# Minibinder design against a glutaredoxin domain-containing protein

The target is a glutaredoxin domain-containing protein from Pentapetalae.

Target sequence: MQVVKESSSMRMVGESRMESIYERVRLLVSGNAVVVFTMSGCCMCHVVKQLLFGLGVGPTIVELDRDVAGKEIHALLFQLAGDGQQQPVPAVFVGGKFLGGIETVMACHINGTLVPLLKQAGALWL

Starting binder sequence: ESEEEEELIERLVRLVLEFLRIVRRSERAMEAELRRIERIEEEVEDDEQLREQAKIIKRFIKRYIEIIRRRRRRRRRRG

Predicted structure:
């Protein structure tokens, strides 16, 4: 697609930026066993961090309000969470796959599946 | 004042972490955590950000208490 033709393809410019954001997120979550996207001042984000730390997991943390692409990543995470989620953070990735937000993380913890997922991803030994 | 806000944030976080620890063990303990968040909600009602966080936490706790109650009612009806 040539740049001259893009005058009728403003959608292509926006999609190229989002493709770059997708790639950045994809590389980050595939390169780290656990990645948590957070915001400053979010109590539930802090809960997820403390829960993982208490299990012996040191997640990679991305604070969206301090990241240059934070608004774009936030929009991406909102799309991943779907219409039923009104809080895109915390967003937890385990083993390169989106696990979910606080509701999913807590459900996995309560039903006993969280630790096995962390072990499968190599984030937890014992 | 800034120290007070940090202390309230820490109390909210600790409350949720304690709830996660007890959620499978005792409905009475879960109800006690609900009463605790309700008290904290009153303490933070003048701080819009903290008030919204407390509301989120309270809604979350109520949801899991109700899920556990429905599971226990279904089991007791059968046996």
């Amino acid at each position: 697609m040539q740049v001259v033709k893009e005058s009728s393809s403003m959608r292509m410019v926006g999609e190229s930026r989002m493709e770059s954001i997708y790639e950045r997120v994809r590389l980050l979550v595939s390169g780290n066993a656990v990645v948590v996207f957070t915001m400053s001042g979010c109590c539930m984000c802090h809960v997820v961090k403390q829960l993982l730390f208490g299990l012996g997991v040191g997640p990679t943390i991305v604070e969206l309000d301090r990241d240059v692409a934070g608004k774009e990543i936030h929009a991406l995470l909102f799309q991943l969470a779907g219409d039923g989620q009104q809080q895109p953070v915390p967003a937890v990735f385990v083993g390169g796959k989106f696990l979910g937000g606080i509701e999913t993380v807590m459900a996995c913890h309560i039903n006993g599946t969280l630790v096995p997922l962390l072990k499968q991803a190599g984030a937890l030994w014992l | 004042e800034s120290e007070e806000e940090e202390e309230l944030i820490e109390r909210l976080v600790r409350l949720v972490l304690e709830f996660l620890r007890i959620v499978r063990r005792s409905e009475r303990a879960m109800e006690a955590e609900l009463r605790r968040i309700e008290r904290i909600e009153e303490e933070v009602e003048d701080d819009e950000q903290l008030r919204e966080q407390a509301k989120i936490i309270k809604r979350f706790i109520k949801r899991y208490i109700e899920i556990i109650r429905r599971r226990r009612r279904r089991r007791r009806r059968r046996g």

Every structure and outcome here comes from computer prediction, with nothing measured in a laboratory.

## Candidate 1: Y64Q

Y64, in the binder's third helix, hydrogen-bonds to the backbone of target E103 and rests against I110. How should Y64Q affect complex formation?

Complex formation is predicted to be favoured, and this candidate becomes the reference. Q64 only grazes I110, and binder F60 loses contact with target I102. These losses do not explain the gain.

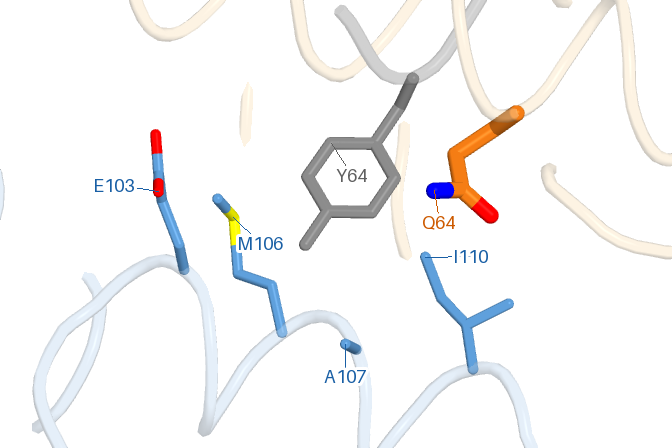
Y64Q with target E103, M106, A107 and I110, showing the old side chain in gray, the new in orange and the target's residues in blue. In every panel, a dashed line is a polar contact in that particular model; the text follows the consensus of the predictions, so the two can differ.

## Candidate 2: L17V

L17, in the binder's first helix, lies against target Q50. Is L17V at least as good as the reference?

No, it is predicted to fall far short. No reliable binding arrangement emerges. Valine is shorter and less suited to helices, so it may lack leucine's fit.

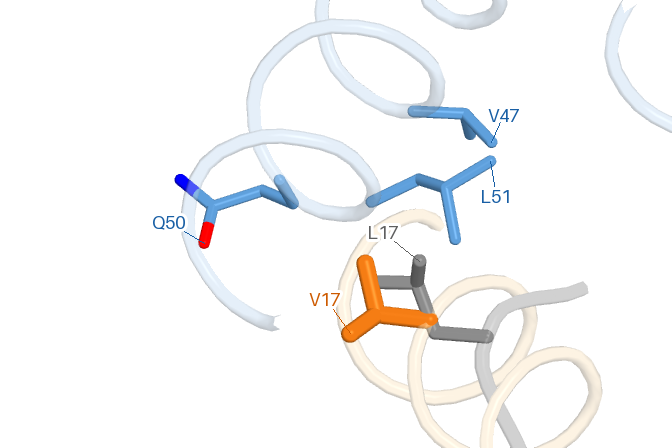
L17V with target V47, Q50 and L51.

## Candidate 3: I9A

I9, in the first helix, touches target C43. Does I9A improve affinity?

Yes, predicted affinity is better, making this the reference. A9 barely reaches C43, binder L12 loses contact with it, and binder Q53 now meets target M44. A small, helix-friendly residue may let the binder settle more comfortably.

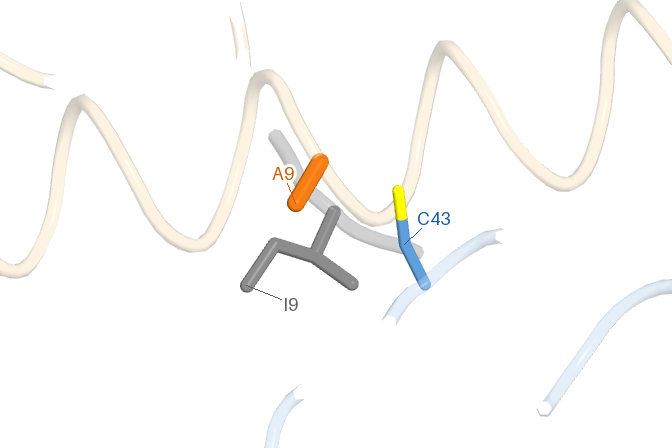
I9A with target C43.

## Candidate 4: L17Y

Binder L17 now touches target V47 and Q50. Is L17Y an upgrade?

No, it is a large predicted downgrade, with no dependable placement on the target. With both valine and tyrosine faring badly, the site seems to need leucine's particular shape.

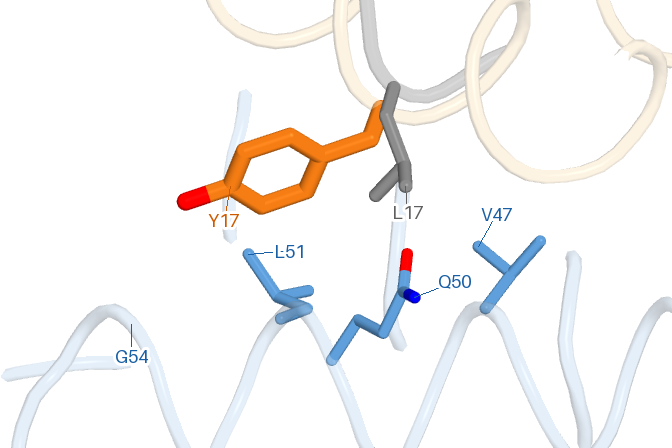
L17Y with target V47, Q50, L51 and G54.

## Candidate 5: Q64W

Binder Q64 rests on target I110. What does Q64W do to complex formation?

It is predicted to leave complex formation about unchanged, so Q64 stays. W64 covers A107 and I110, and binder R71 gains a hydrogen bond to target N111. However, binder Q53 and F60 lose target M44 and A107, respectively, perhaps cancelling the gains.

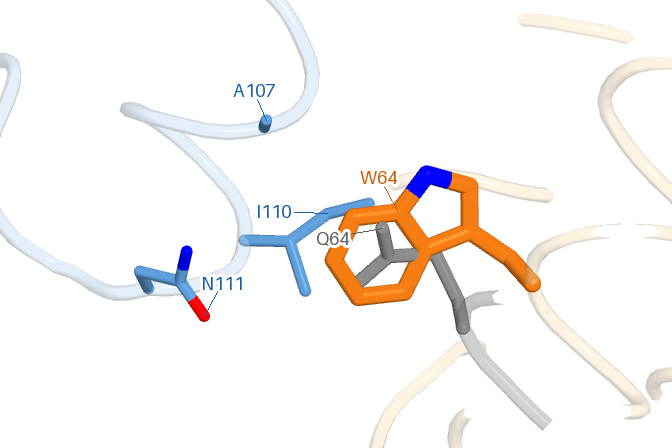
Q64W with target A107, I110 and N111.

## Candidate 6: Q53V

Q53, in the third helix, sits against target M44. Does Q53V meet the standard of the reference?

Yes, it roughly matches it in prediction, but is not kept. V53 touches both C43 and M44, and binder R24 gains packing on target I110, while binder F60 loses target E103. A compact nonpolar group appears tolerable here.

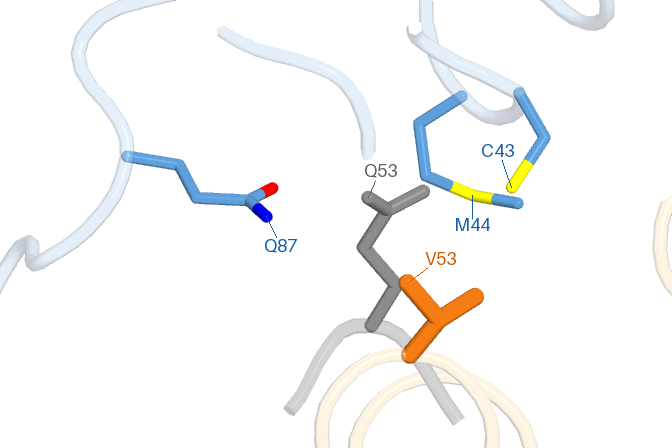
Q53V with target C43, M44 and Q87.

## Candidate 7: L12A

L12, in the first helix, has no consistent contact with the target in this reference. Does L12A give better affinity?

No, predicted affinity is far poorer, and no convincing complex forms. Direct contacts do not account for this. Leucine may support the binder's own fold or shield the edge of the interface.

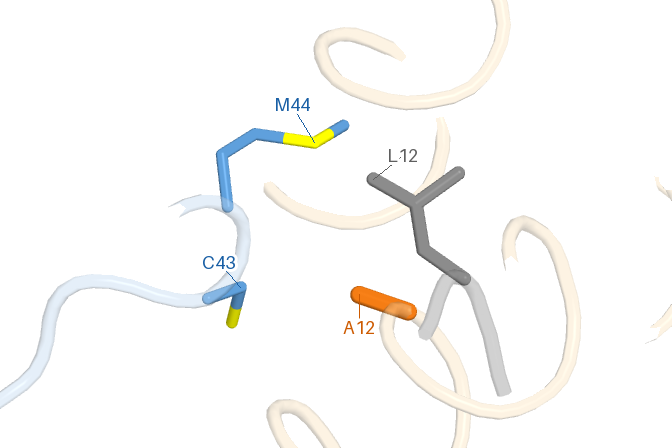
L12A with target C43 and M44.

## Candidate 8: Q53I

Binder Q53 still touches target M44. Would Q53I be an upgrade?

No, the prediction is a large downgrade, with the binder's placement uncertain. Since valine was tolerated, losing polarity is unlikely to be the whole cause. Isoleucine's additional carbon may crowd a site that flexible glutamine can adapt to.

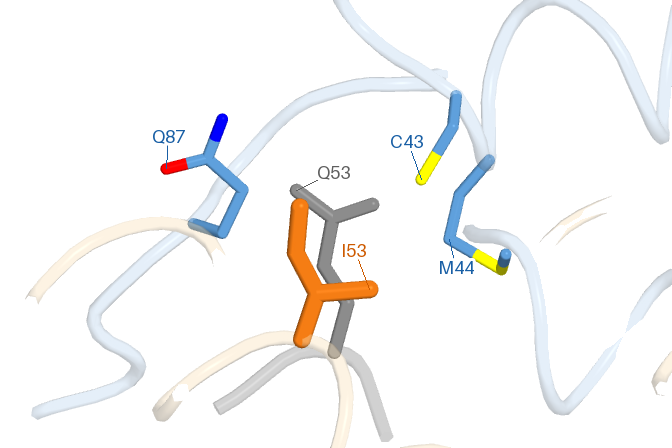
Q53I with target C43, M44 and Q87.

## Candidate 9: F60V

F60, in the third helix, spreads across target E103, M106, A107 and I110. How will complex formation respond to F60V?

It is predicted to be strongly favoured, and this becomes the reference. V60 keeps only E103 and M106, but binder V16 now reaches M106. Binder Q53 trades target M44 for C42 and a hydrogen bond to the G41 backbone. Removing the ring probably lets both helices seat better.

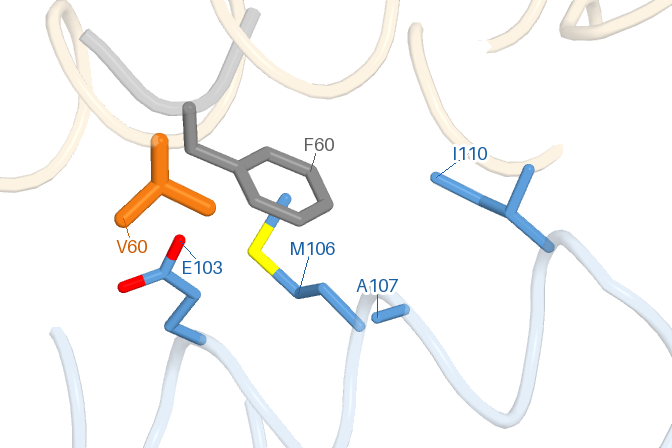
F60V with target E103, M106, A107 and I110.

## Candidate 10: L20I

L20, in the first helix, nestles among target L51, M106, H109 and I110. Does L20I clear the bar set by the reference?

No, it is predicted to fall short. I20 loses H109 and I110, and binder I61 loses target M106. Isoleucine branches closer to the backbone, which probably limits its reach across this largely nonpolar patch.

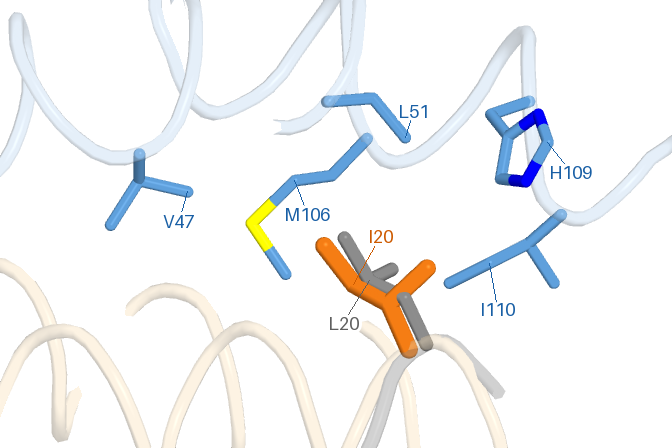
L20I with target V47, L51, M106, H109 and I110.

## Candidate 11: L17Y

With V60 in place, binder L17 touches target Q50 and L51. Does L17Y raise affinity in this setting?

No, predicted affinity is poorer. Y17 keeps both partners, and some contacts form elsewhere, including a backbone hydrogen bond between binder L20 and target H109. However, binder V23 and R24 lose their hold on target I110, and binder Q53 loses its bond to target G41. The ring may shift the binder out of position.

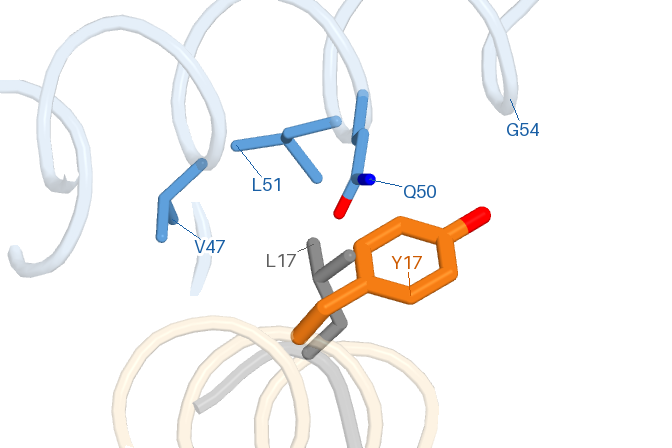
L17Y with target V47, Q50, L51 and G54.

## Candidate 12: I57A

I57, in the third helix, presses on target M44. Is I57A an upgrade?

Yes, it is a predicted upgrade and the new reference. A57 still touches M44, and binder L12 joins it. Binder Q49 gains hydrogen bonds to the backbone of target S40 and G41, although binder Q53 loses its G41 bond and binder I61 loses target M106. Less bulk likely lets the helix approach this loop.

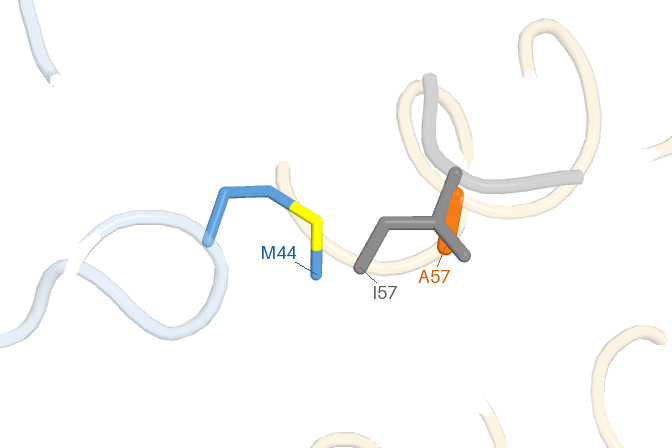
I57A with target M44.

## Candidate 13: L20I

With A57 present, binder L20 still contacts target L51, M106, H109 and I110. What effect should L20I now have on complex formation?

It is predicted to be disfavoured. I20 retains only M106, and binder L12 loses target M44. The repeated result suggests that shape matters here, since the two residues are equal in size.

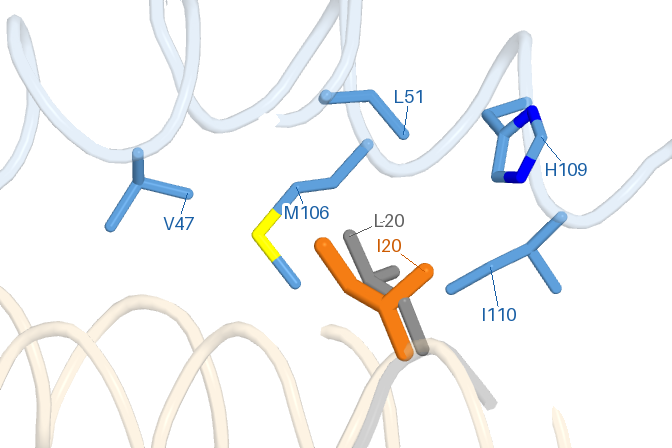
L20I with target V47, L51, M106, H109 and I110.

## Candidate 14: A9V

Binder A9 just brushes target C43. Does A9V hold up against the reference?

No, it falls short in prediction. V9 packs against C43, and binder V60 and Q64 gain contacts. But binder L12 loses target M44, and binder Q49 loses its S40 hydrogen bond and G41 packing on the target. Like the original isoleucine, valine may prop the binder away from this end of the site.

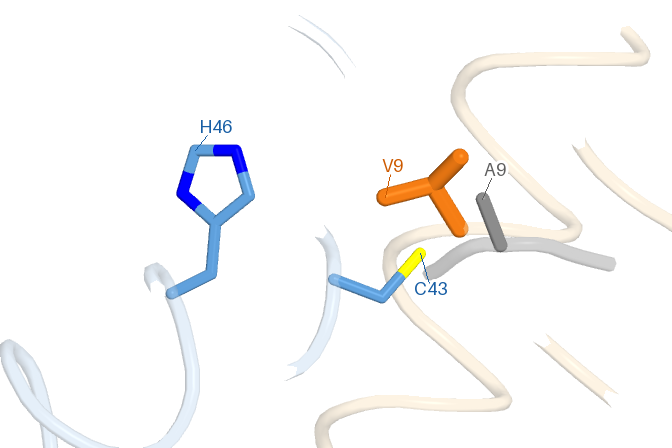
A9V with target C43 and H46.

## Candidate 15: V13A

V13, in the first helix, fits against target C43, H46 and V47. Does V13A bring better affinity?

No, predicted affinity is far poorer. A13 hardly reaches those residues, and binder Q49 loses its bond to target S40 and its packing on G41. Valine's methyl groups probably fill a space that alanine leaves open.

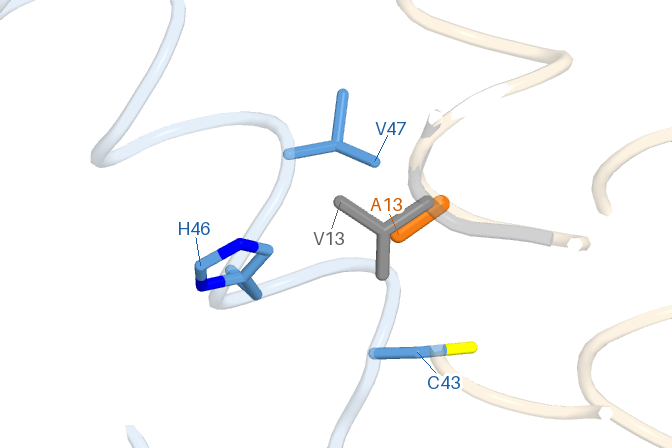
V13A with target C43, H46 and V47.

## Candidate 16: R71K

R71, in the third helix, only skims target N111. Is R71K an upgrade?

No, it is more of a predicted sidegrade, so R71 stays. K71 makes similarly faint contact. Exchanging positive side chains at the rim probably changes little.

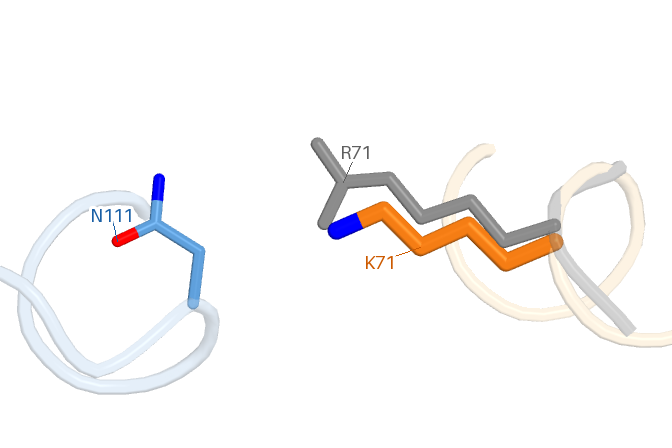
R71K with target N111.

## Candidate 17: Q64F

Binder Q64 now lies against target A107 and I110. What is the outlook for complex formation with Q64F?

It is predicted to be disfavoured. F64 adds E103 and M106 to those contacts, while binder R63 loses its packing on target E103. The ring may disturb that neighbour, although bulk alone is no explanation, since tryptophan was tolerated in an earlier reference.

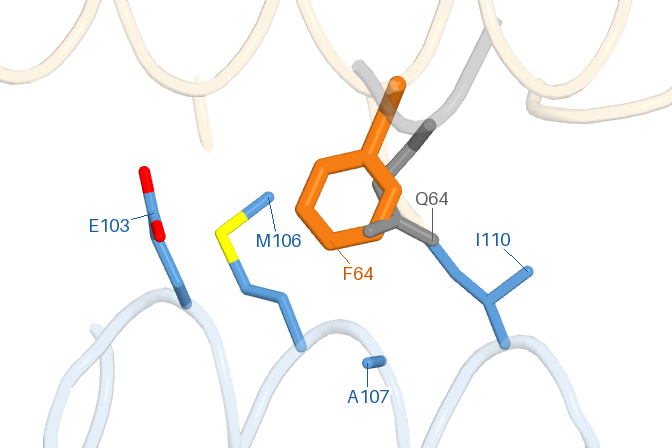
Q64F with target E103, M106, A107 and I110.

## The resulting design

Candidate 12 is the best overall, carrying I9A, I57A, F60V and Y64Q. It is predicted to bind far better than the starting design, and its interface is modelled with confidence.

Final binder sequence: ESEEEEELAERLVRLVLEFLRIVRRSERAMEAELRRIERIEEEVEDDEQLREQAKIAKRVIKRQIEIIRRRRRRRRRRG

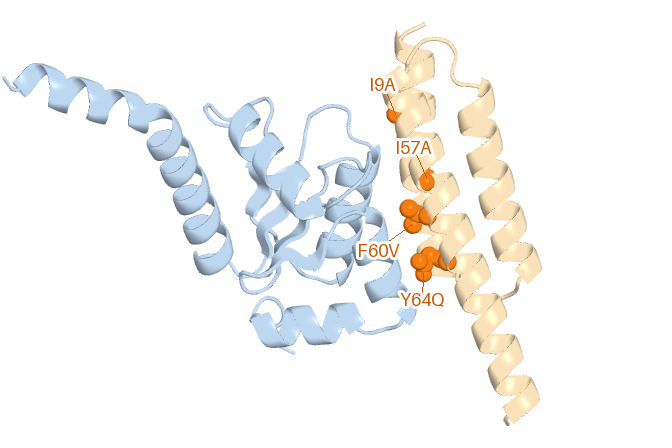
The final complex, with the target pale blue, the binder pale orange and side chains that differ from the start as orange spheres.

## What this target wants

The predictions favour a closely fitted nonpolar face on the binder's first helix. V13 meets target C43, H46 and V47; L17 meets V47, Q50 and L51; and L20 meets L51, M106, H109 and I110. Binder L12 and V16 extend this face towards target M44 and M106.

Around that core, the predictions favour small side chains: alanine at binder position 9 beside target C43, alanine at 57 against M44, and valine at 60 against E103 and M106. At 64, no aromatic residue tried beats glutamine.

Polar contacts frame the modelled interface. Binder Q49 and Q53 hydrogen-bond to the target backbone between S40 and M44, binder R24 bonds to the backbone of target I110, and binder R63 forms a salt bridge with target E103. Of these positions only 53 was varied, and it tolerates valine.

The predictions argue against alanine at binder positions 12 and 13, valine or tyrosine at 17, isoleucine at 20 and 53, and added bulk at 9, 57 and 60. They favour side chains that let both helices seat well, even when a larger one would touch more of the target.